Mutating a minibinder against a DUF5594 protein

The target is a DUF5594 domain-containing protein from Burkholderiaceae.

Target sequence: MNANDWQKFEDEFAIRIAERIGGLYHAQQVTVDVVRHESGHPSRVRIGAKSREGDTGFPYLLNVHLTWRERAIKELLANPDNFDAYLESLPGKMQRWMQERPIDFGSRTQREPLERLYLDHFDV

Starting binder: SLDDREYFLVVPVSGPDADAQIEPYEREAREASRRSGAWVFLYVRDDPSGEEAARLLDEADRILAELRAR

Here is the predicted structure of the unmutated complex.
């Protein structure tokens, strides 16, 4: 992918993904933002929470990068017709992700970094 | 606040079995992260040239070796 494709994805699609996910966790002080493409690293949506305190709905540190395959982004840029449906599917996807990848936080000193999620397609 | 080093593994994939090519690196990355306390992120690069694929794998192996030494 070239720089223009990455920038279009970031400005027109990734920002909307970040806003949709951020809206799900607004009260929990979770930060969701777009990290722009840089040499060797794809555009991504970062979900972050500092410690804490259990007030966030996430009683542990959170630092997750959501990424998509280049082929998926190219397909989206060529035909964005399904993107609004993809956005509407995100609440269910995030809930299933949280349920399917339980994190053992028996100790505040134990660390299990949440890994990136790569997606093959922007599916409903 | 989390004051941890972040590592970025870029795994080249080609052909139909991308998950099989990714899984070994994902497993080792997770294990290295748990052992070292570092954040290890895995990104996928589709269909790189053979030269670029070799470079990406060399860099991934270097990062994992550094994490083993910690």
């Amino acid at each position: 992918m070239n720089a223009n494709d990455w920038q279009k994805f970031e400005d027109e699609f990734a920002i909307r993904i970040a806003e949709r996910i951020g809206g799900l966790y607004h009260a929990q002080q979770v930060t969701v933002d777009v990290v722009r493409h840089e040499s060797g690293h794809p555009s991504r949506v970062r979900i972050g929470a500092k410690s804490r305190e259990g007030d966030t709905g996430f009683p542990y540190l959170l630092n997750v990068h959501l990424t998509w395959r280049e082929r998926a982004i190219k397909e989206l840029l060529a035909n964005p017709d399904n993107f609004d449906a993809y956005l509407e599917s995100l609440p269910g996807k995030m809930q299933r992700w949280m349920q399917e990848r339980p994190i053992d936080f028996g100790s505040r000193t134990q660390r299990e970094p949440l890994e990136r999620l790569y997606l093959d397609h922007f599916d409903v | 606040s989390l004051d941890d080093r972040e590592y970025f593994l870029v795994v080249p994939v080609s052909g139909p079995d991308a998950d099989a090519q990714i899984e070994p690196y994902e497993r080792e990355a997770r294990e290295a992260s748990r052992r070292s306390g570092a954040w290890v992120f895995l990104y996928v690069r589709d269909d790189p040239s053979g030269e670029e694929a070799a470079r990406l794998l060399d860099e991934a192996d270097r990062i994992l070796a550094e994490l083993r030494a910690r």

All structures and changes in binding described here come from computation, not measurement.

The first mutant changes binder Asp4 to Pro and Phe41 to Tyr, and in silico it underperforms the starting design, our reference, by a wide margin. Position 4 has no steady contact either way. Phe41, on the second strand, packs against target Asn63 and His65; the tyrosine keeps His65 and hydrogen-bonds to Asn63 instead. But the binder shifts, gaining contact with target Leu114 while letting go of Arg111, so the new bond may come at the expense of the overall fit.

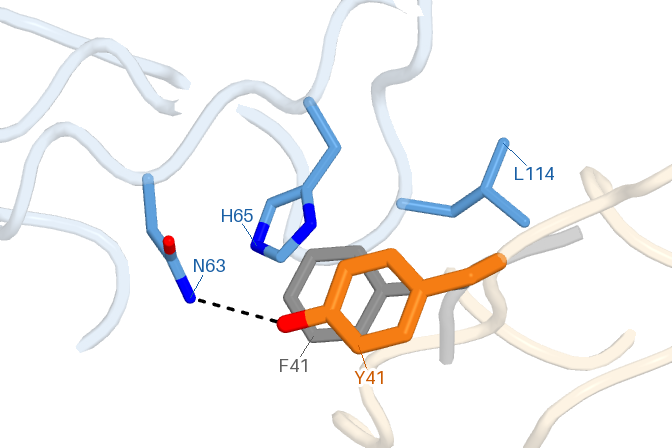
Phe41 to Tyr beside target Asn63, His65 and Leu114, with the old side chain gray, the new one orange and target residues blue. Each close-up shows one of several predicted models, with close polar atoms joined by dashes; the description keeps to bonds found in a majority of the models.

Mutating Glu6 to Tyr and Arg30 to Ser also badly underperforms in silico. In the reference, Glu6 hydrogen-bonds from the first strand to target Asn63, and Arg30, on the first helix, sits near the like-charged target Arg101. Removing that repulsion sounds helpful, but the mutant has no reliably modelled binding position.

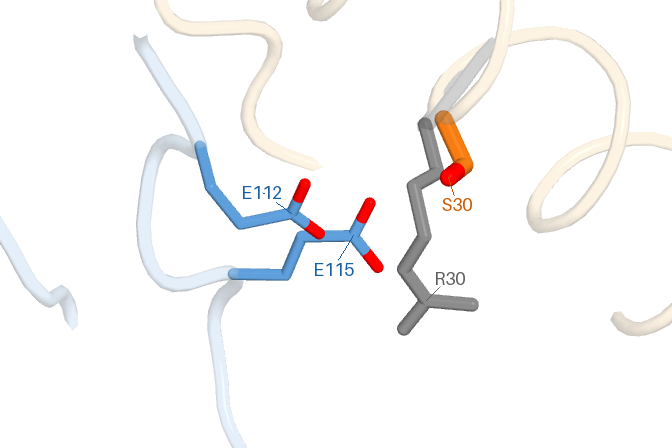
Arg30 to Ser, overlaid on the reference pose, near target Glu112 and Glu115.

With Trp39 to Gly and Asp46 to Tyr, the binder falls far short in silico. Trp39 rests on target Leu61 and Asn63, while Asp46 forms salt bridges with target Arg69 and Arg71. The mutations strip a large ring from one end of the second strand and a complementary charge from the other, and either could explain why no convincing complex emerges.

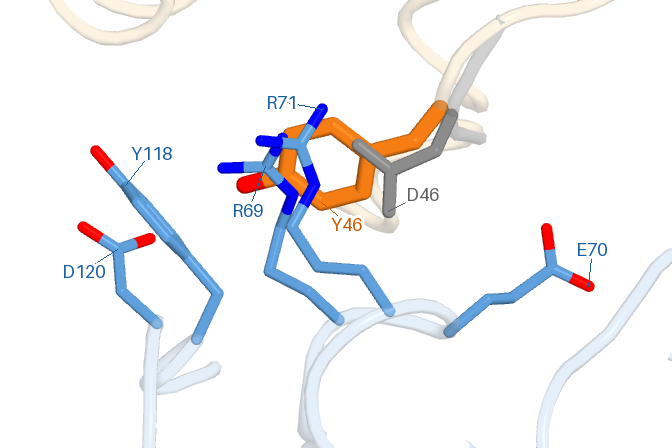
Asp46 to Tyr, overlaid on the reference pose, with target Arg69, Glu70 and Arg71.

Next come Asp4 to Thr and Tyr43 to Phe, which together underperform heavily in silico, leaving the placement uncertain. Tyr43 lies against target His41, Pro42, Arg44 and Thr67 and hydrogen-bonds to Arg44 and His65. Since Asp4 makes no lasting contact, the missing hydroxyl is the likelier cause, though it is not tested alone.

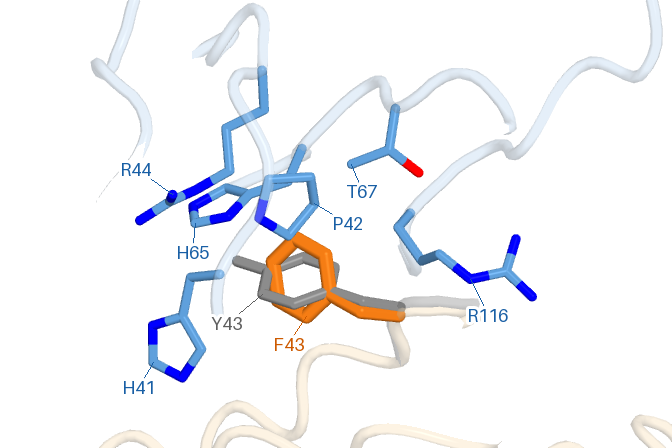
Tyr43 to Phe, overlaid on the reference pose, among target His41, Pro42, Arg44, His65 and Thr67.

Leu2 to Ile with Glu6 to Leu gives a large drop in predicted performance and no dependable pose. Leu2, in the N-terminal loop, touches target Leu61 and Arg111, where a differently branched side chain may fit less well. Leucine at position 6 cannot reproduce the glutamate's hydrogen bond to target Asn63.

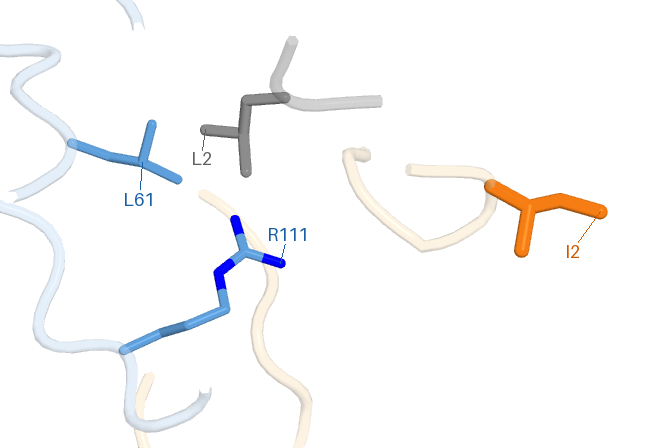
Leu2 to Ile, overlaid on the reference pose, beside target Leu61 and Arg111.

A mutant carrying Ser1 to Trp and Phe41 to Asn underperforms in silico, though less severely. Neither residue at position 1 settles on the target. Asn41 only grazes target Asn63, His65 and Leu114, suggesting that a small polar group cannot fill the space the phenyl ring occupies.

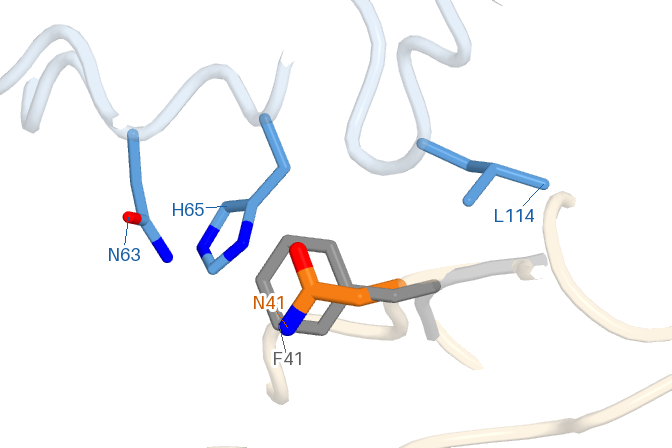
Phe41 to Asn with target Asn63, His65 and Leu114.

Changing Glu6 to Ile and Glu26 to Pro puts the binder far behind the reference in silico, without a credible docking position. The hydrogen bond to target Asn63 is again forfeited. Glu26 only brushes target Glu115, but it lies within the first helix, which proline could distort.

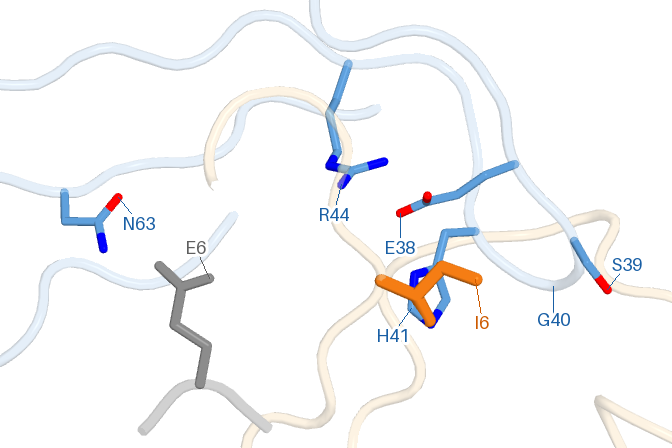
Glu6 to Ile, overlaid on the reference pose, near target His41, Arg44 and Asn63.

The combination of Arg30 to Leu and Leu42 to Glu underperforms sharply in silico, and its placement is unresolved. Leu42 packs against target Arg116. A glutamate might pair with that arginine, but it is less suited to a strand and costly to bury. As before, removing Arg30 from the vicinity of target Arg101 brings no visible benefit.

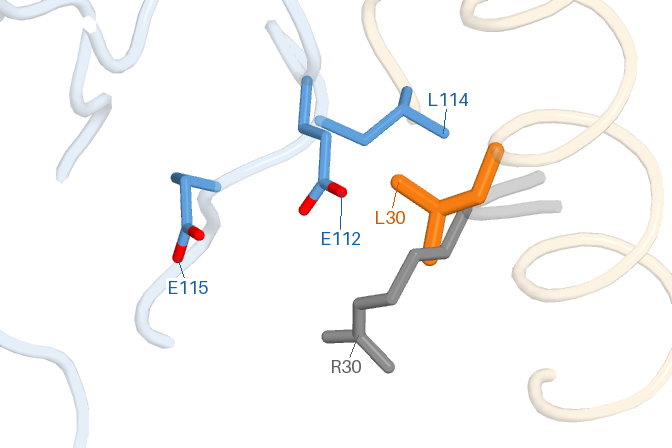
Arg30 to Leu near target Glu112, Leu114 and Glu115.

Ala29 to Ser together with Trp39 to Ile fares much worse than the reference in silico, with no trustworthy complex to inspect. Ala29 has no steady partner on the target. Isoleucine is hydrophobic, but probably lacks the reach and flat face with which tryptophan covers target Leu61 and Asn63.

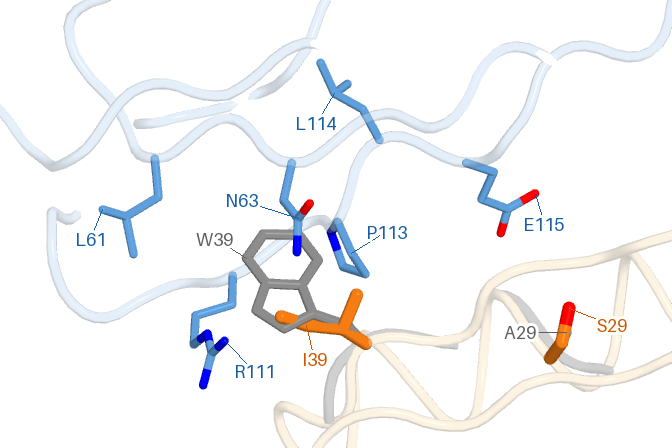
Trp39 to Ile and Ala29 to Ser, overlaid on the reference pose, with target Leu61, Asn63, Pro113 and Leu114.

The mutant with Trp39 to Tyr and Arg45 to Lys outperforms the reference in silico. Tyr39 keeps a ring against target Asn63, adds packing on Pro113, and hydrogen-bonds to the backbone of Leu61. Where Arg45 hardly reaches target Glu70, Lys45 lies against it and forms a salt bridge. The pose shifts, bringing binder Arg30 onto target Leu114, releasing target Arg111, and separating binder Asp19 from the like-charged target Asp120. Both mutations plausibly help, and this mutant becomes the reference.

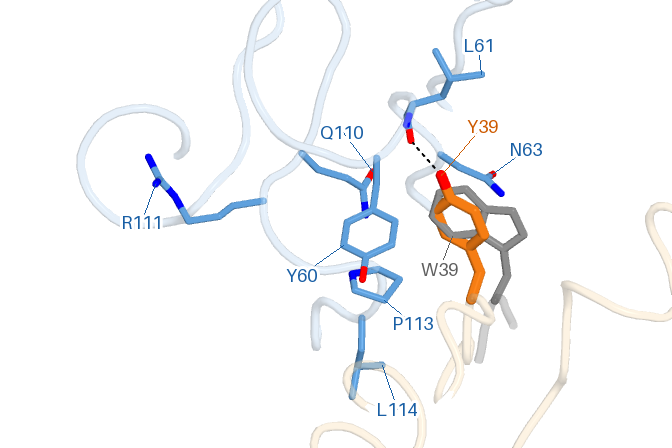
Trp39 to Tyr among target Leu61, Asn63 and Pro113.

On that background, Pro24 to Tyr and Val44 to Glu underperform markedly in silico. Position 24 stays clear of the target. Val44 packs on target Arg69, and the glutamate replaces this with salt bridges to Arg69 and Arg116, while binder Glu26 loses its packing on Arg116. The bridges may not repay the loss of a strand-favoring hydrophobic residue, or Tyr24 may disturb the helix.

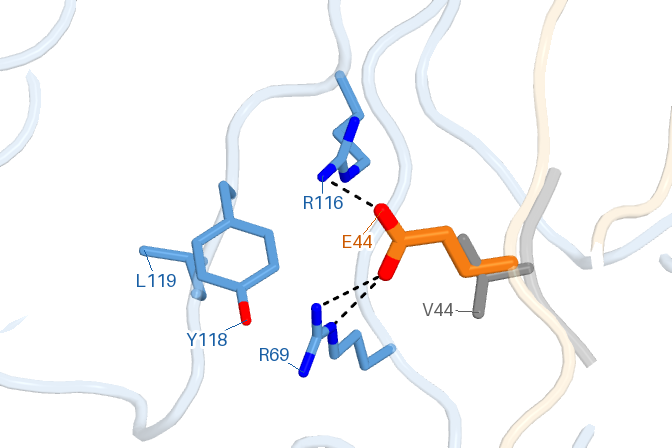
Val44 to Glu with target Arg69 and Arg116.

Ser33 to Ala with Asp58 to Ala performs about level with the reference in silico. Ser33, on the first helix, sits at the fringe of target Pro113 and Leu114, and alanine settles against Pro113. Position 58, on the second helix, makes no steady contact. The added packing yields no net gain here, and neither mutation is kept.

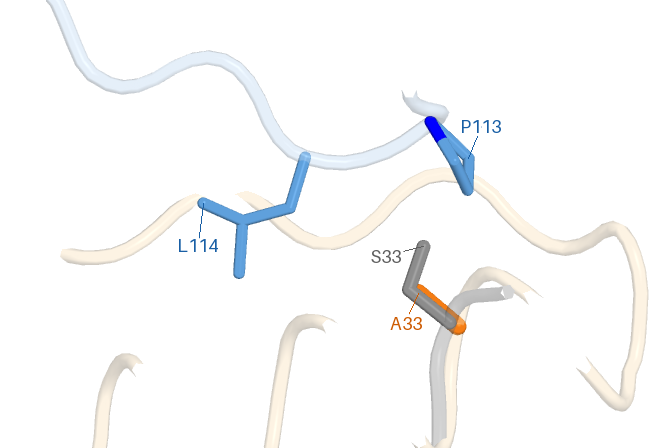
Ser33 to Ala beside target Pro113 and Leu114.

Replacing Tyr39 with Pro and Lys45 with Val underperforms by a long way in silico. Pro39 gives up the hydrogen bond to target Leu61 and the packing on Pro113, and binder Phe41 slips off target Asn63. Proline also lacks the backbone NH used in strand pairing. Val45 loses target Glu70, and a new salt bridge from binder Asp47 to target Arg71 evidently cannot compensate.

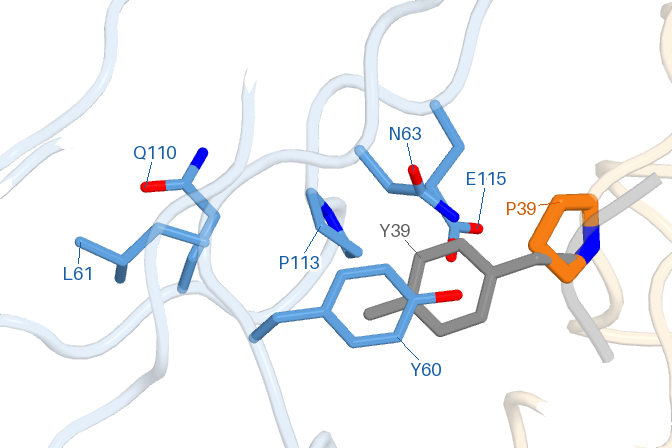
Tyr39 to Pro with target Leu61, Asn63, Pro113 and Glu115.

For Glu6 to Asn and Phe41 to Lys, the result in silico is far below the reference, with no well-defined pose. Both positions address target Asn63. Asparagine can hydrogen-bond but is shorter than glutamate and uncharged, while lysine puts a flexible cation where a ring lay against target Asn63 and His65.

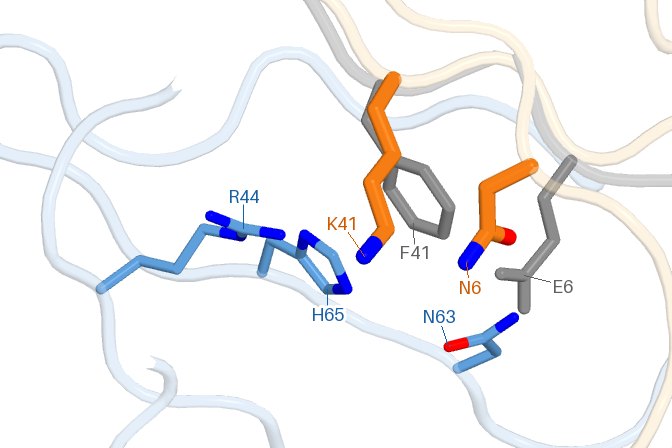
Phe41 to Lys and Glu6 to Asn, overlaid on the reference pose, with target Arg44, Asn63 and His65.

Phe8 to His paired with Lys45 to Val strongly underperforms in silico. On the first strand, histidine preserves the packing against target His41, though with a smaller, more polar ring. Val45 again leaves target Glu70 unattended. Its presence in both this and the Pro39 mutant points to the lost salt bridge, without clearing the accompanying mutations.

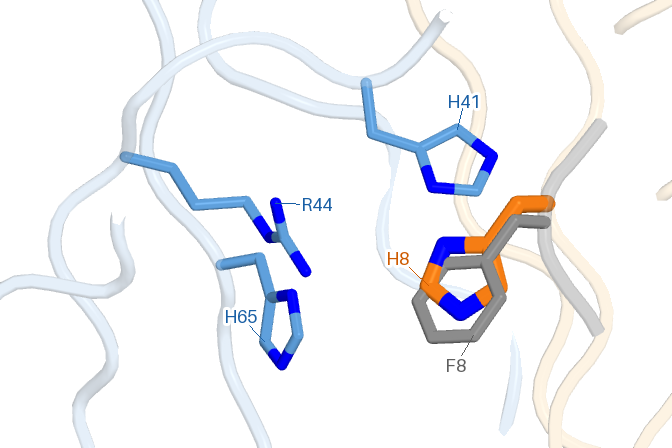
Phe8 to His beside target His41, Arg44 and His65.

When Phe41 goes to Tyr and Lys45 to Asp, the mutant trails far behind in silico and cannot be placed with confidence. Aspartate would confront target Glu70 with a like charge. Tyrosine, which adds a hydroxyl beside target Asn63 and His65, has already featured in a poor mutant, so both mutations are suspect.

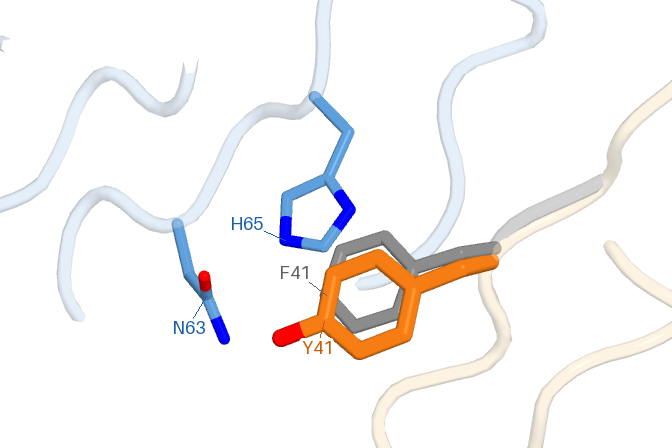
Phe41 to Tyr, overlaid on the reference pose, with target Asn63 and His65.

Arg5 to Asp with Ser33 to Ala outperforms the reference in silico. Ala33 again closes onto target Pro113, and now binder Arg34 also packs there while binder Glu26 meets target Leu114. Loop position 5 has no steady contact before or after. Because Ala33 made no difference alongside Ala58, Asp5 may contribute indirectly, or Ala58 may have masked a benefit; the contacts do not decide it. Both mutations enter the reference.

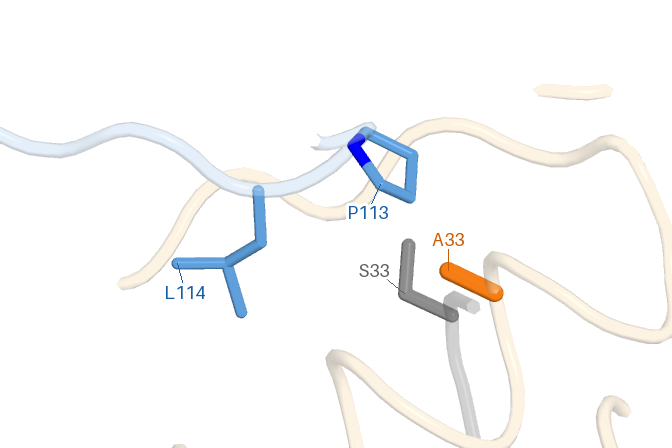
Ser33 to Ala with target Pro113 and Leu114.

The pair Glu26 to Arg and Val40 to Leu greatly underperforms in silico. Glu26 packs on target Leu114 and forms a salt bridge with Arg116; arginine reverses the charge and lies against target Glu115 instead. Val40 also packs on Leu114 and makes a backbone-to-backbone hydrogen bond with target Pro113, whereas Leu40 only skims them, perhaps because its longer side chain holds the strand away. The binder shifts, and its Phe8 loses target Pro42 and Arg44.

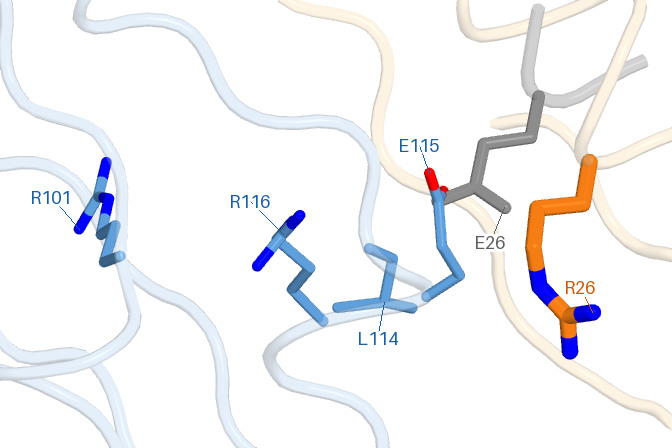
Glu26 to Arg near target Arg101, Leu114, Glu115 and Arg116.

The best design therefore carries Arg5 to Asp, Ser33 to Ala, Trp39 to Tyr and Arg45 to Lys. It far outperforms the starting binder in silico, and its interface is predicted with confidence.

Final binder: SLDDDEYFLVVPVSGPDADAQIEPYEREAREAARRSGAYVFLYVKDDPSGEEAARLLDEADRILAELRAR

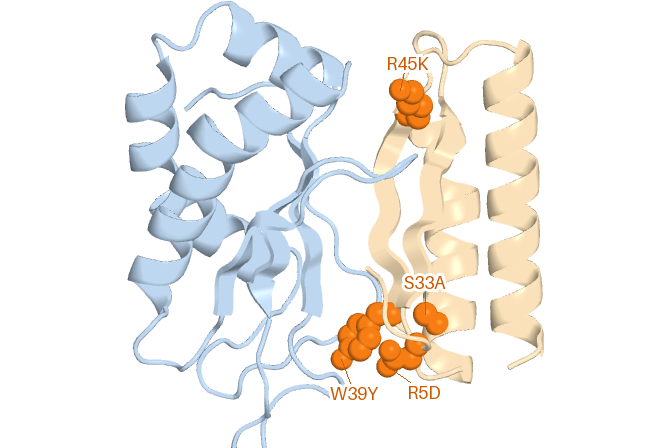
The final complex, with the target pale blue, the binder pale orange and side chains that differ from the start as orange spheres.

For this target, the predictions favor an interface carried by the binder's second strand, although paired mutations make each individual preference an inference. Position 39 suits an aromatic ring, preferably tyrosine, reaching target Leu61, Asn63 and Pro113. Phe41 covers target Asn63 and His65, and Tyr43 lies on target Pro42 and Thr67. Between and after these rings, hydrophobic Val40, Leu42 and Val44 meet target Leu114, Arg116 and Arg69, respectively. The strand ends in complementary charges, Lys45 for target Glu70 and Asp46 for target Arg69.

The first strand contributes Glu6 for target Asn63 and Phe8 for target His41, Pro42 and Arg44. Along the helix, the models favor acidic Glu26 by target Arg116, a small nonpolar Ala33 on target Pro113, and Arg30 and Arg34 against the target loop from Glu112 to Leu114.

The predictions argue against replacing Glu6 or Phe41, removing the ring at 39 or the hydroxyl at 43, dropping the positive charge at 45, and putting proline into the binding strand or helix. They also caution against trading the strand's hydrophobic residues for acids simply because a target arginine is nearby.